Side-chain substitutions in a minibinder against MPN_089

The starting design was a 69-residue, three-helix minibinder lying along a largely helical surface of its target, the bacterial type I restriction enzyme specificity protein MPN_089. All structures and binding outcomes described here were computed predictions, and none was measured.

Target sequence: MHTFIKNLLNEQSVEWKTLGEVAELKRGRVMSKEYLADNKGNYPVYSSQTANNGEIGKINTFDFEGEFVTWTTDGANAGTVFYRNGKFSITNVCGLIILNNNNQLNYKFIYHWLCIEAKKYVYSGMGNPKLMSNQMEKVKIPIPPLEIQQKIAQILDAFTAVTAELTAELT

Starting binder sequence: MRKVRRALRIVRRYERELQEIIEIFEREGIPRAARHLKGRLEILGKIAYAVENGDKPEAKELVKELEEI

Folding the sequences together gives this model.
């Protein structure tokens, strides 16, 4: 019986925490069209759109470097989550998730979990959906052992790649 | 079709482990995440069946369905 995951969890329940308990949530800064035009460069700026992987332009500086997860806070596609690894900036309608302890939680695992769960928390007022930091921090996150998180992320990355390949070949 | 069949073999390779993840999500009281993953796996199985039987129109429609979830 192939019971790796079951054996690991057989003796213990999975601990649960809110995203706010395990991560710092930040928003970006206001960046006007003029600012982007005046500061053109090679580092992406992410905002609230989902087109073009969320990128609205590129500037000559970066506010963040490394592995993160971002989400769109406003608009018809509010609650869209992206995995980021590189040098970039975000606007004030884009949120950034900074995990408190990379030995507790894996960024790819959080990315996949939020892809499934984040939109449940979107507030849909008078036609302007929003997922604000004070709502996003309430998302419940399972904390299985890191080795299990890495395995889950590996499998879900593989299924994402399969979907892309099938789309490319069959449509 | 070689690329399609290779992609579908990757699904079969991980199918058992994904089913274990789904069972954990159900046990921990997160049926929405479990249902989402079950749905993806079910559609992928249907695509594999359609490809095996040479039913390209059905496989194409199922890929569109998979993209929407």
């Amino acid at each position: 019986m192939h019971t790796f995951i079951k054996n690991l969890l057989n003796e213990q329940s999975v601990e649960w925490k809110t995203l706010g308990e395990v991560a710092e949530l930040k928003r970006g800064r206001v960046m006007s069209k003029e600012y982007l035009a005046d500061n053109k460069g090679n580092y992406p700026v992410y905002s609230s759109q989902t087109a073009n992987n969320g990128e609205i332009g590129k500037i000559n500086t970066f506010d963040f470097e490394g592995e993160f997860v971002t989400w769109t806070t406003d608009g018809a596609n509010a609650g869209t989550v992206f995995y980021r690894n590189g040098k970039f900036s975000i606007t004030n309608v884009c949120g950034l998730i900074i995990l408190n302890n990379n030995n507790q939680l894996n960024y790819k695992f959080i990315y996949h979990w939020l892809c499934i769960e984040a939109k449940k928390y979107v507030y849909s007022g008078m036609g302007n959906p929003k997922l604000m930091s004070n709502q996003m921090e309430k998302v419940k996150i399972p904390i299985p052992p890191l080795e299990i998180q890495q395995k889950i992320a590996q499998i879900l990355d593989a299924f994402t790649a399969v979907t892309a390949e099938l789309t490319a070949e069959l449509t | 079709m070689r690329k399609v069949r290779r992609a579908l073999r990757i699904v079969r390779r991980y199918e058992r482990e994904l089913q274990e993840i789904i069972e954990i999500f159900e046990r921990e009281g997160i049926p929405r995440a479990a249902r989402h993953l079950k749905g993806r796996l079910e559609i992928l199985g249907k695509i594999a069946y359609a490809v095996e039987n040479g039913d390209k129109p059905e496989a194409k429609e199922l890929v569109k369905e998979l993209e929407e979830i």

Binder helix 1 ran beside the target's last helix, from Glu169 to Lys151. The following loop and the start of helix 2 met target Trp16, Trp113 and Ile116, while helix 3 rested against target Thr163 through Thr171. Each round changed the parent sequence, meaning the best design so far. Substituted residues are always the binder's.

Round 1 combined Pro31Tyr and Arg40Gln in helix 2. Pro31 had no steady contact, and Arg40 hydrogen-bonded to target Thr163. Predicted binding was enhanced, and both substitutions were carried forward. Neither new residue held a contact, although binder Ile21 gained one with target Ile155. The hydrogen bond appeared dispensable, but the contacts did not explain the gain.

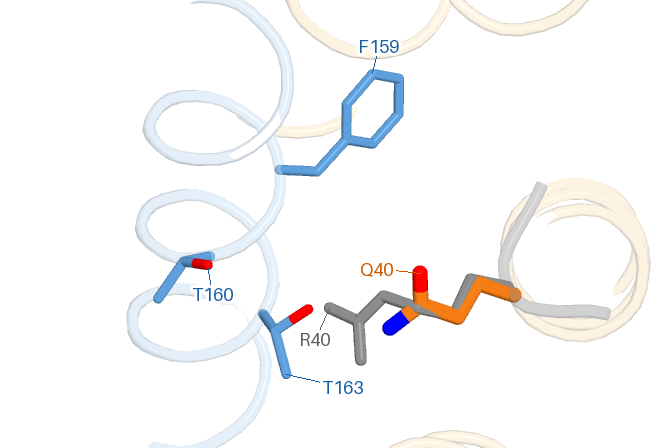
Arg40Gln near target Phe159, Thr160 and Thr163, with the old side chain gray, the new one orange and target residues blue. In every panel, a dashed line is a polar contact in that particular model; some don't hold up in repeat predictions, and the text doesn't count them.

Round 2 made Ile24Leu and Glu28Ile in helix 1. Ile24 lay against target Ile5 and Leu9, and Glu28 grazed Val14. The variant was expected to bind far less tightly than the parent. The binder shifted: Leu24 met target Lys151, Ile28 brushed Ile148, and binder Val4 lost its contacts. Side-chain shape may matter here as much as hydrophobicity.

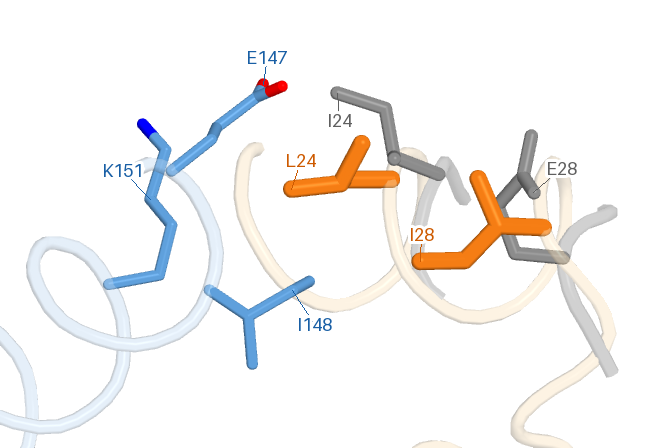
Ile24Leu and Glu28Ile near target Glu147, Ile148 and Lys151, with the old binder laid onto the new pose.

Round 3 introduced Leu37Val in helix 2, with Lys56Leu and Ala59Val in helix 3. Leu37 touched target Ile116, Lys56 had no steady partner, and Ala59 skimmed Leu170. Computed binding came out weaker. The pose shifted, and Leu56 and Val59 only grazed target Leu170. Val37 lost its contact, perhaps being too short to reach.

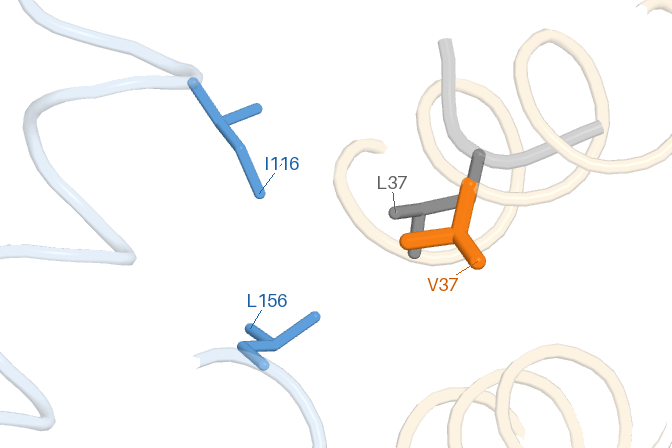
Leu37Val near target Ile116 and Leu156.

Round 4 tested Glu20Met and Arg27Gln in helix 1, with Ala33Ser in helix 2. Glu20 hydrogen-bonded to target His2, Arg27 brushed Leu9, and Ala33 lightly touched Ile116 and Glu117. Predicted recognition was poorer than the parent's. In a different pose, Met20 and Gln27 had no partners, while Ser33 met target Leu8 and hydrogen-bonded to Glu11. These new bonds apparently did not repay the rearrangement.

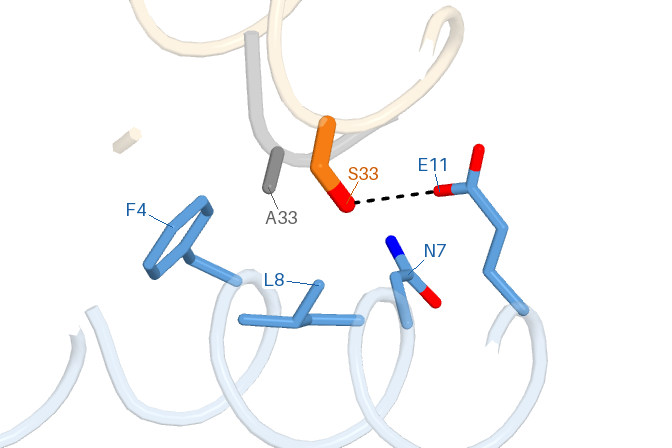
Ala33Ser near target Phe4, Asn7, Leu8 and Glu11, with the old binder laid onto the new pose.

Round 5 brought Ala7Asn, Glu20Leu and Ala33Met. Ala7, in helix 1, sat against target Val162, Glu165 and Leu166, and the other two began as in round 4. The set hurt modelled binding. Asn7 hydrogen-bonded to target Glu165 but lost Leu166, Leu20 touched His2 and Ile5, and Met33 reached Trp113 and Ile116. Binder Tyr14 also lost target Phe159, suggesting that the added bulk disturbed a close fit.

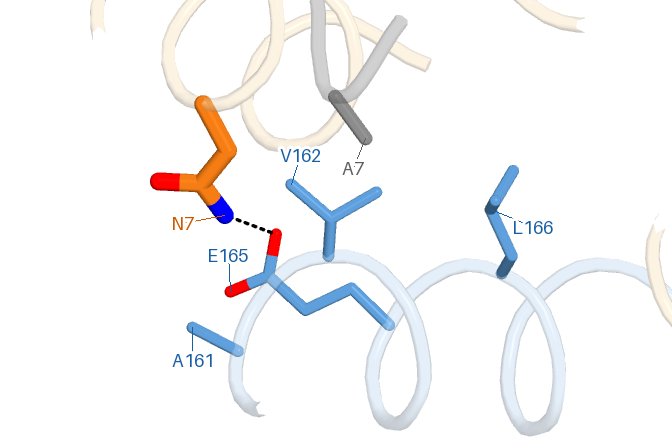
Ala7Asn near target Ala161, Val162, Glu165 and Leu166.

Round 6 made Ile21Val and Arg27Ile in helix 1 and Ile47Leu in helix 2. Ile21 contacted target Ile152 and Ile155, Arg27 grazed Leu9, and Ile47 met Leu166. Predicted binding was diminished. Positions 21 and 27 kept their partners, but the binder shifted, Leu47 only skimmed target Leu166, and binder Val4 lost it. Looser packing around that leucine may have been the cost.

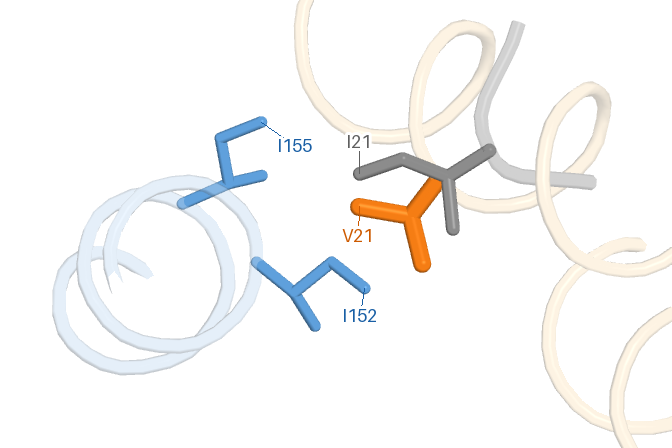
Ile21Val near target Ile152 and Ile155.

Round 7 combined Val4Phe, Tyr14Met and Leu18Tyr in helix 1. Val4 touched target Leu166, Glu169 and Leu170, while Tyr14 and Leu18 shared Ile155 and Phe159, with Tyr14 also on Ala158. The variant was predicted to bind far less tightly. In a new pose, Phe4 had no partner, Met14 met target Phe159 and Val162, and Tyr18 kept only Ile155. Rings replacing aliphatic side chains probably fitted poorly.

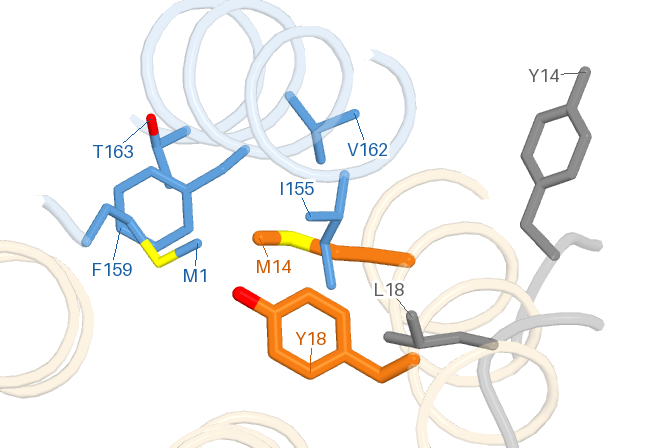
Tyr14Met and Leu18Tyr near target Ile155, Phe159, Val162 and Thr163, with the old binder laid onto the new pose.

Round 8 paired Arg32Gly in helix 2 with Leu66Ile in helix 3. Arg32 formed a salt bridge with target Glu117 and a hydrogen bond to the Ile116 backbone, and Leu66 touched Thr163. Computed binding came out much weaker. The binder shifted, with Gly32 making a backbone hydrogen bond to target Glu11 and Ile66 meeting Phe159. Losing the charge pair plausibly contributed.

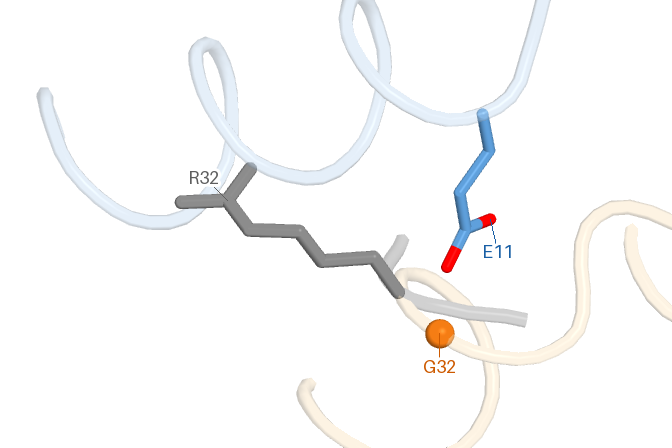
Arg32Gly near target Glu11, with the old binder laid onto the new pose.

Round 9 tested Phe25His and Arg27Leu in helix 1, with Arg32Tyr. Phe25 rested on target Trp113, Arg27 brushed Leu9, and Arg32 paired with Glu117. Predicted recognition was far poorer, and the binder could not be placed reliably. Removing both a nonpolar ring and a salt bridge may have undermined this end of the interface.

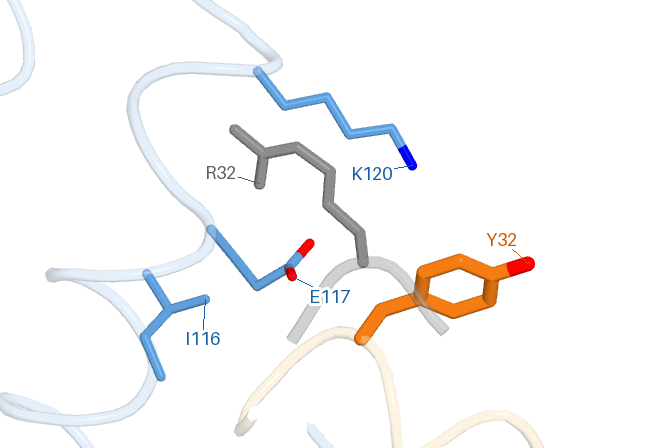
Arg32Tyr near target Ile116, Glu117 and Lys120, with the variant laid onto the earlier pose.

Round 10 brought Glu17Asn in helix 1, with His36Asn and Glu42Ser in helix 2. Glu17 formed a salt bridge with target Lys151 and touched Ile155, His36 met Ile116, and Glu42 had no partner. The set hurt modelled binding badly. In a different pose, Asn17 and Ser42 made no steady contact, while Asn36 touched target Phe4 and hydrogen-bonded to Asn7. The lost charge pair was one possible cause.

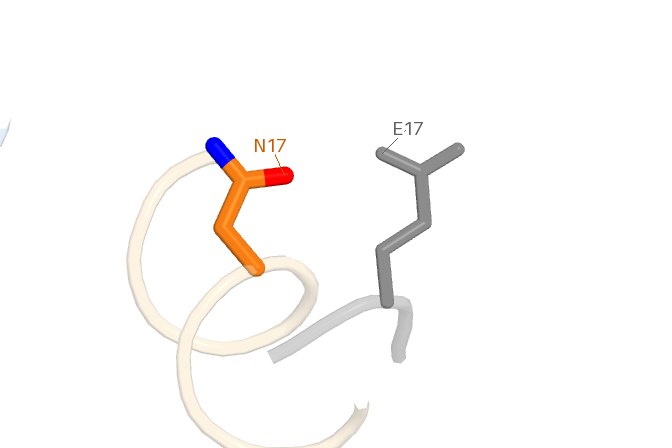
Glu17Asn, with the old binder laid onto the new pose and no target residue close enough to draw.

Round 11 made Glu17Gln, Ala59Val and Lys60Phe. Glu17 paired with target Lys151, while in helix 3 Ala59 grazed Leu170 and Lys60 lay against it. Predicted binding was diminished. The pose changed, with Val59 and Phe60 on target Leu170 and Gln17 just reaching Ala158. Glutamine keeps glutamate's length, so this hinted that the charge mattered.

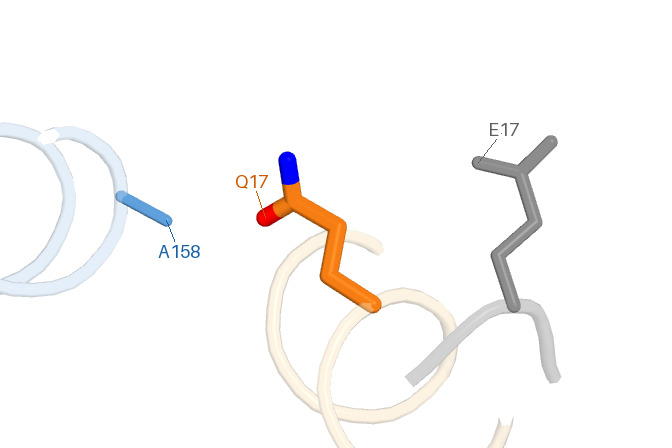
Glu17Gln near target Ala158, with the old binder laid onto the new pose.

Round 12 combined Ala7Phe, Ile24Glu and Ala33Lys. Ala7 sat against target Val162, Glu165 and Leu166, Ile24 touched Ile5 and Leu9, and Ala33 skimmed Ile116 and Glu117. The variant was expected to bind far less tightly, and no dependable pose emerged. Crowding at either alanine site, or a charge against the target's nonpolar Ile5 and Leu9, could have been responsible.

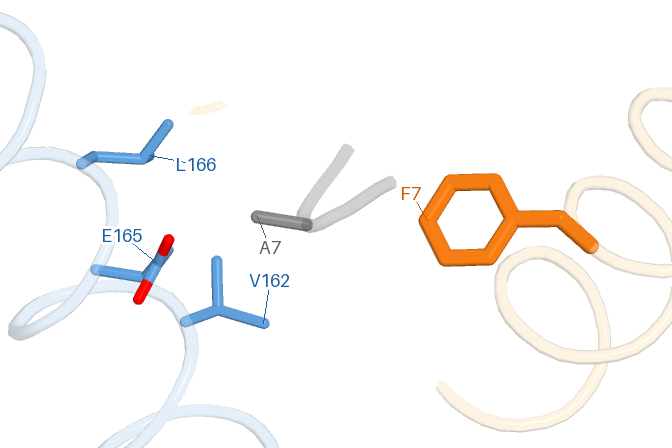
Ala7Phe near target Val162, Glu165 and Leu166, with the variant laid onto the earlier pose.

Round 13 paired Val4Ala with Arg27Lys. Val4 contacted target Leu166, Glu169 and Leu170, and Arg27 grazed Leu9. Computed binding came out much weaker. The binder adopted another pose, in which neither new residue held a contact. With round 7, this suggested that position 4 suited a medium-sized side chain.

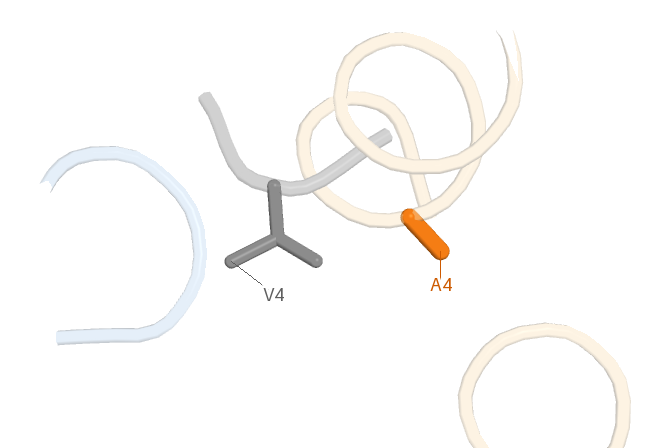
Val4Ala, with the old binder laid onto the new pose and no target residue close enough to draw.

Round 14 tested Arg27Lys, Ile30Met and Lys56Arg. Arg27 brushed target Leu9, Ile30 in the loop touched Trp16 and Trp113, and Lys56 had no partner. Predicted recognition improved, and all three entered the parent sequence. Lys27 and Arg56 made no steady contact, Met30 kept both tryptophans, and binder Ala33 gained target Trp113. Flexible methionine may have let this end settle closer. Since Lys27 was tolerated here, Val4Ala became the likelier culprit in round 13.

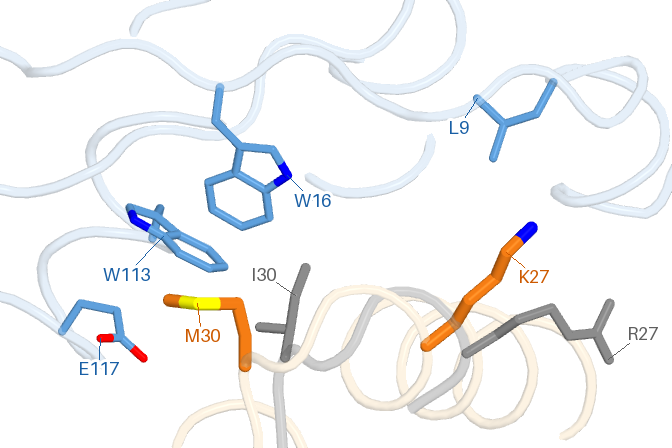
Ile30Met and Arg27Lys near target Leu9, Trp16, Trp113 and Glu117.

Round 15 brought Leu8Ala and Ile21Ala in helix 1. Leu8 touched target Leu166, and Ile21 met Ile5 and Ile152. The pair hurt modelled binding. In a different pose, Ala8 had no partner and Ala21 lay by target Lys151 and Ile155. Shortening both side chains probably left too little nonpolar surface.

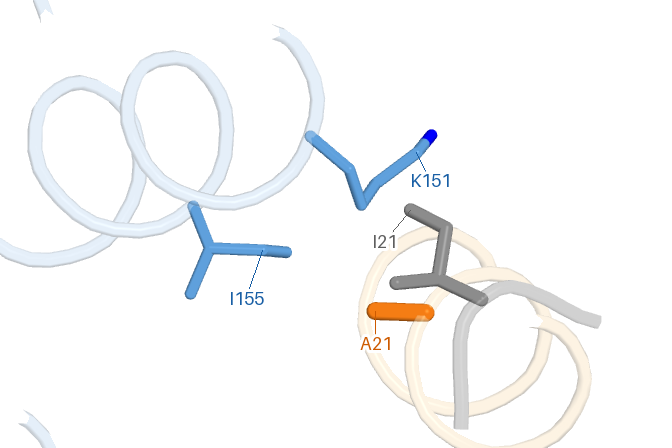
Ile21Ala near target Lys151 and Ile155, with the old binder laid onto the new pose.

Round 16 made Lys3Arg and Arg16Lys in helix 1, with Met30Phe. Lys3 touched target Glu165 and Glu169, Arg16 met Phe4, and Met30 lay on Trp16 and Trp113. Predicted binding was enhanced, and all three were kept. Arg3 formed a salt bridge with target Glu169, Lys16 lost its contact, and Phe30 added Pro142 to the two tryptophans. The charge pair, the aromatic packing or both may have helped.

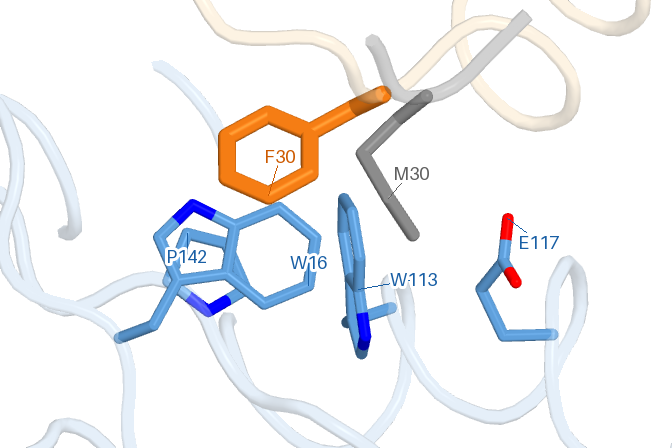
Met30Phe near target Trp16, Trp113, Glu117 and Pro142.

Round 17 combined Glu28Tyr, Phe30Met and Lys60Leu. Glu28 touched target Val14, Phe30 met Trp16, Trp113 and Pro142, and Lys60 met Thr171. The variant was predicted to bind far less tightly. Tyr28 added target Pro144, Pro145 and Ile148, Met30 kept the same partners, and Leu60 added Thr167 and Leu170. However, the binder shifted and its Arg3 lost the salt bridge, so the extra contacts may have displaced the wider fit.

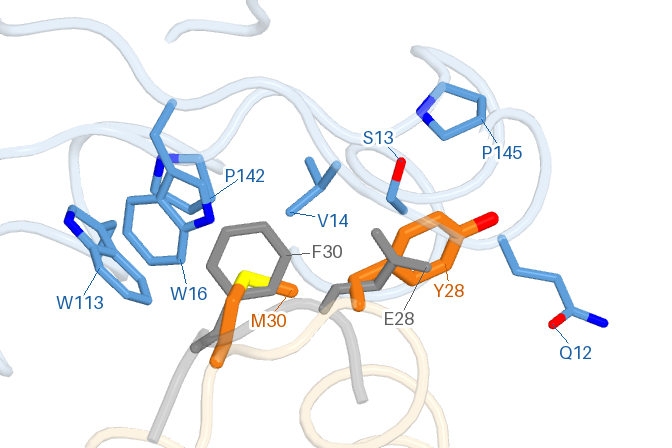
Glu28Tyr and Phe30Met near target Val14, Trp16, Trp113, Pro142 and Pro145, with the old binder laid onto the new pose.

The best design came from round 16, with a confidently modelled interface and far better predicted binding than the start. It carried Lys3Arg, Arg16Lys, Arg27Lys, Ile30Phe, Pro31Tyr, Arg40Gln and Lys56Arg.

Final binder sequence: MRRVRRALRIVRRYEKELQEIIEIFEKEGFYRAARHLKGQLEILGKIAYAVENGDRPEAKELVKELEEI

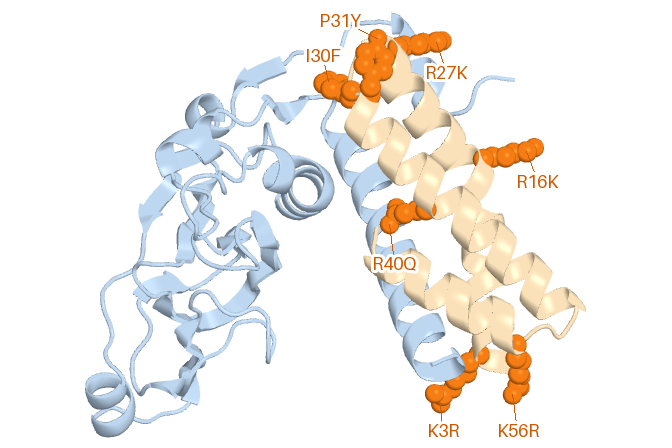
The final complex, with the target pale blue, the binder pale orange and the side chains that differ from the start as orange spheres.

No substitution was tested alone, so the advice for any one position is an inference. The predictions favored a continuous nonpolar face against the target's last helix, built from binder Val4, Leu8, Val11, Tyr14, Leu18, Ile21 and Ile47, with small Ala7 at a close approach. At the other end, they favored binder Ile24 against target Ile5 and Leu9, rings at 25 and 30 beside the target's tryptophans, a small residue at 33, and His36 and Leu37 against target Ile116. Opposite charges framed this surface: binder Arg3 with target Glu169, Glu17 with Lys151, and Arg32 with Glu117. The predictions disfavored removing those charges, resizing closely packed side chains, and adding hydrophobic bulk at positions 28 and 60, where local gains in contact came with a displaced binder.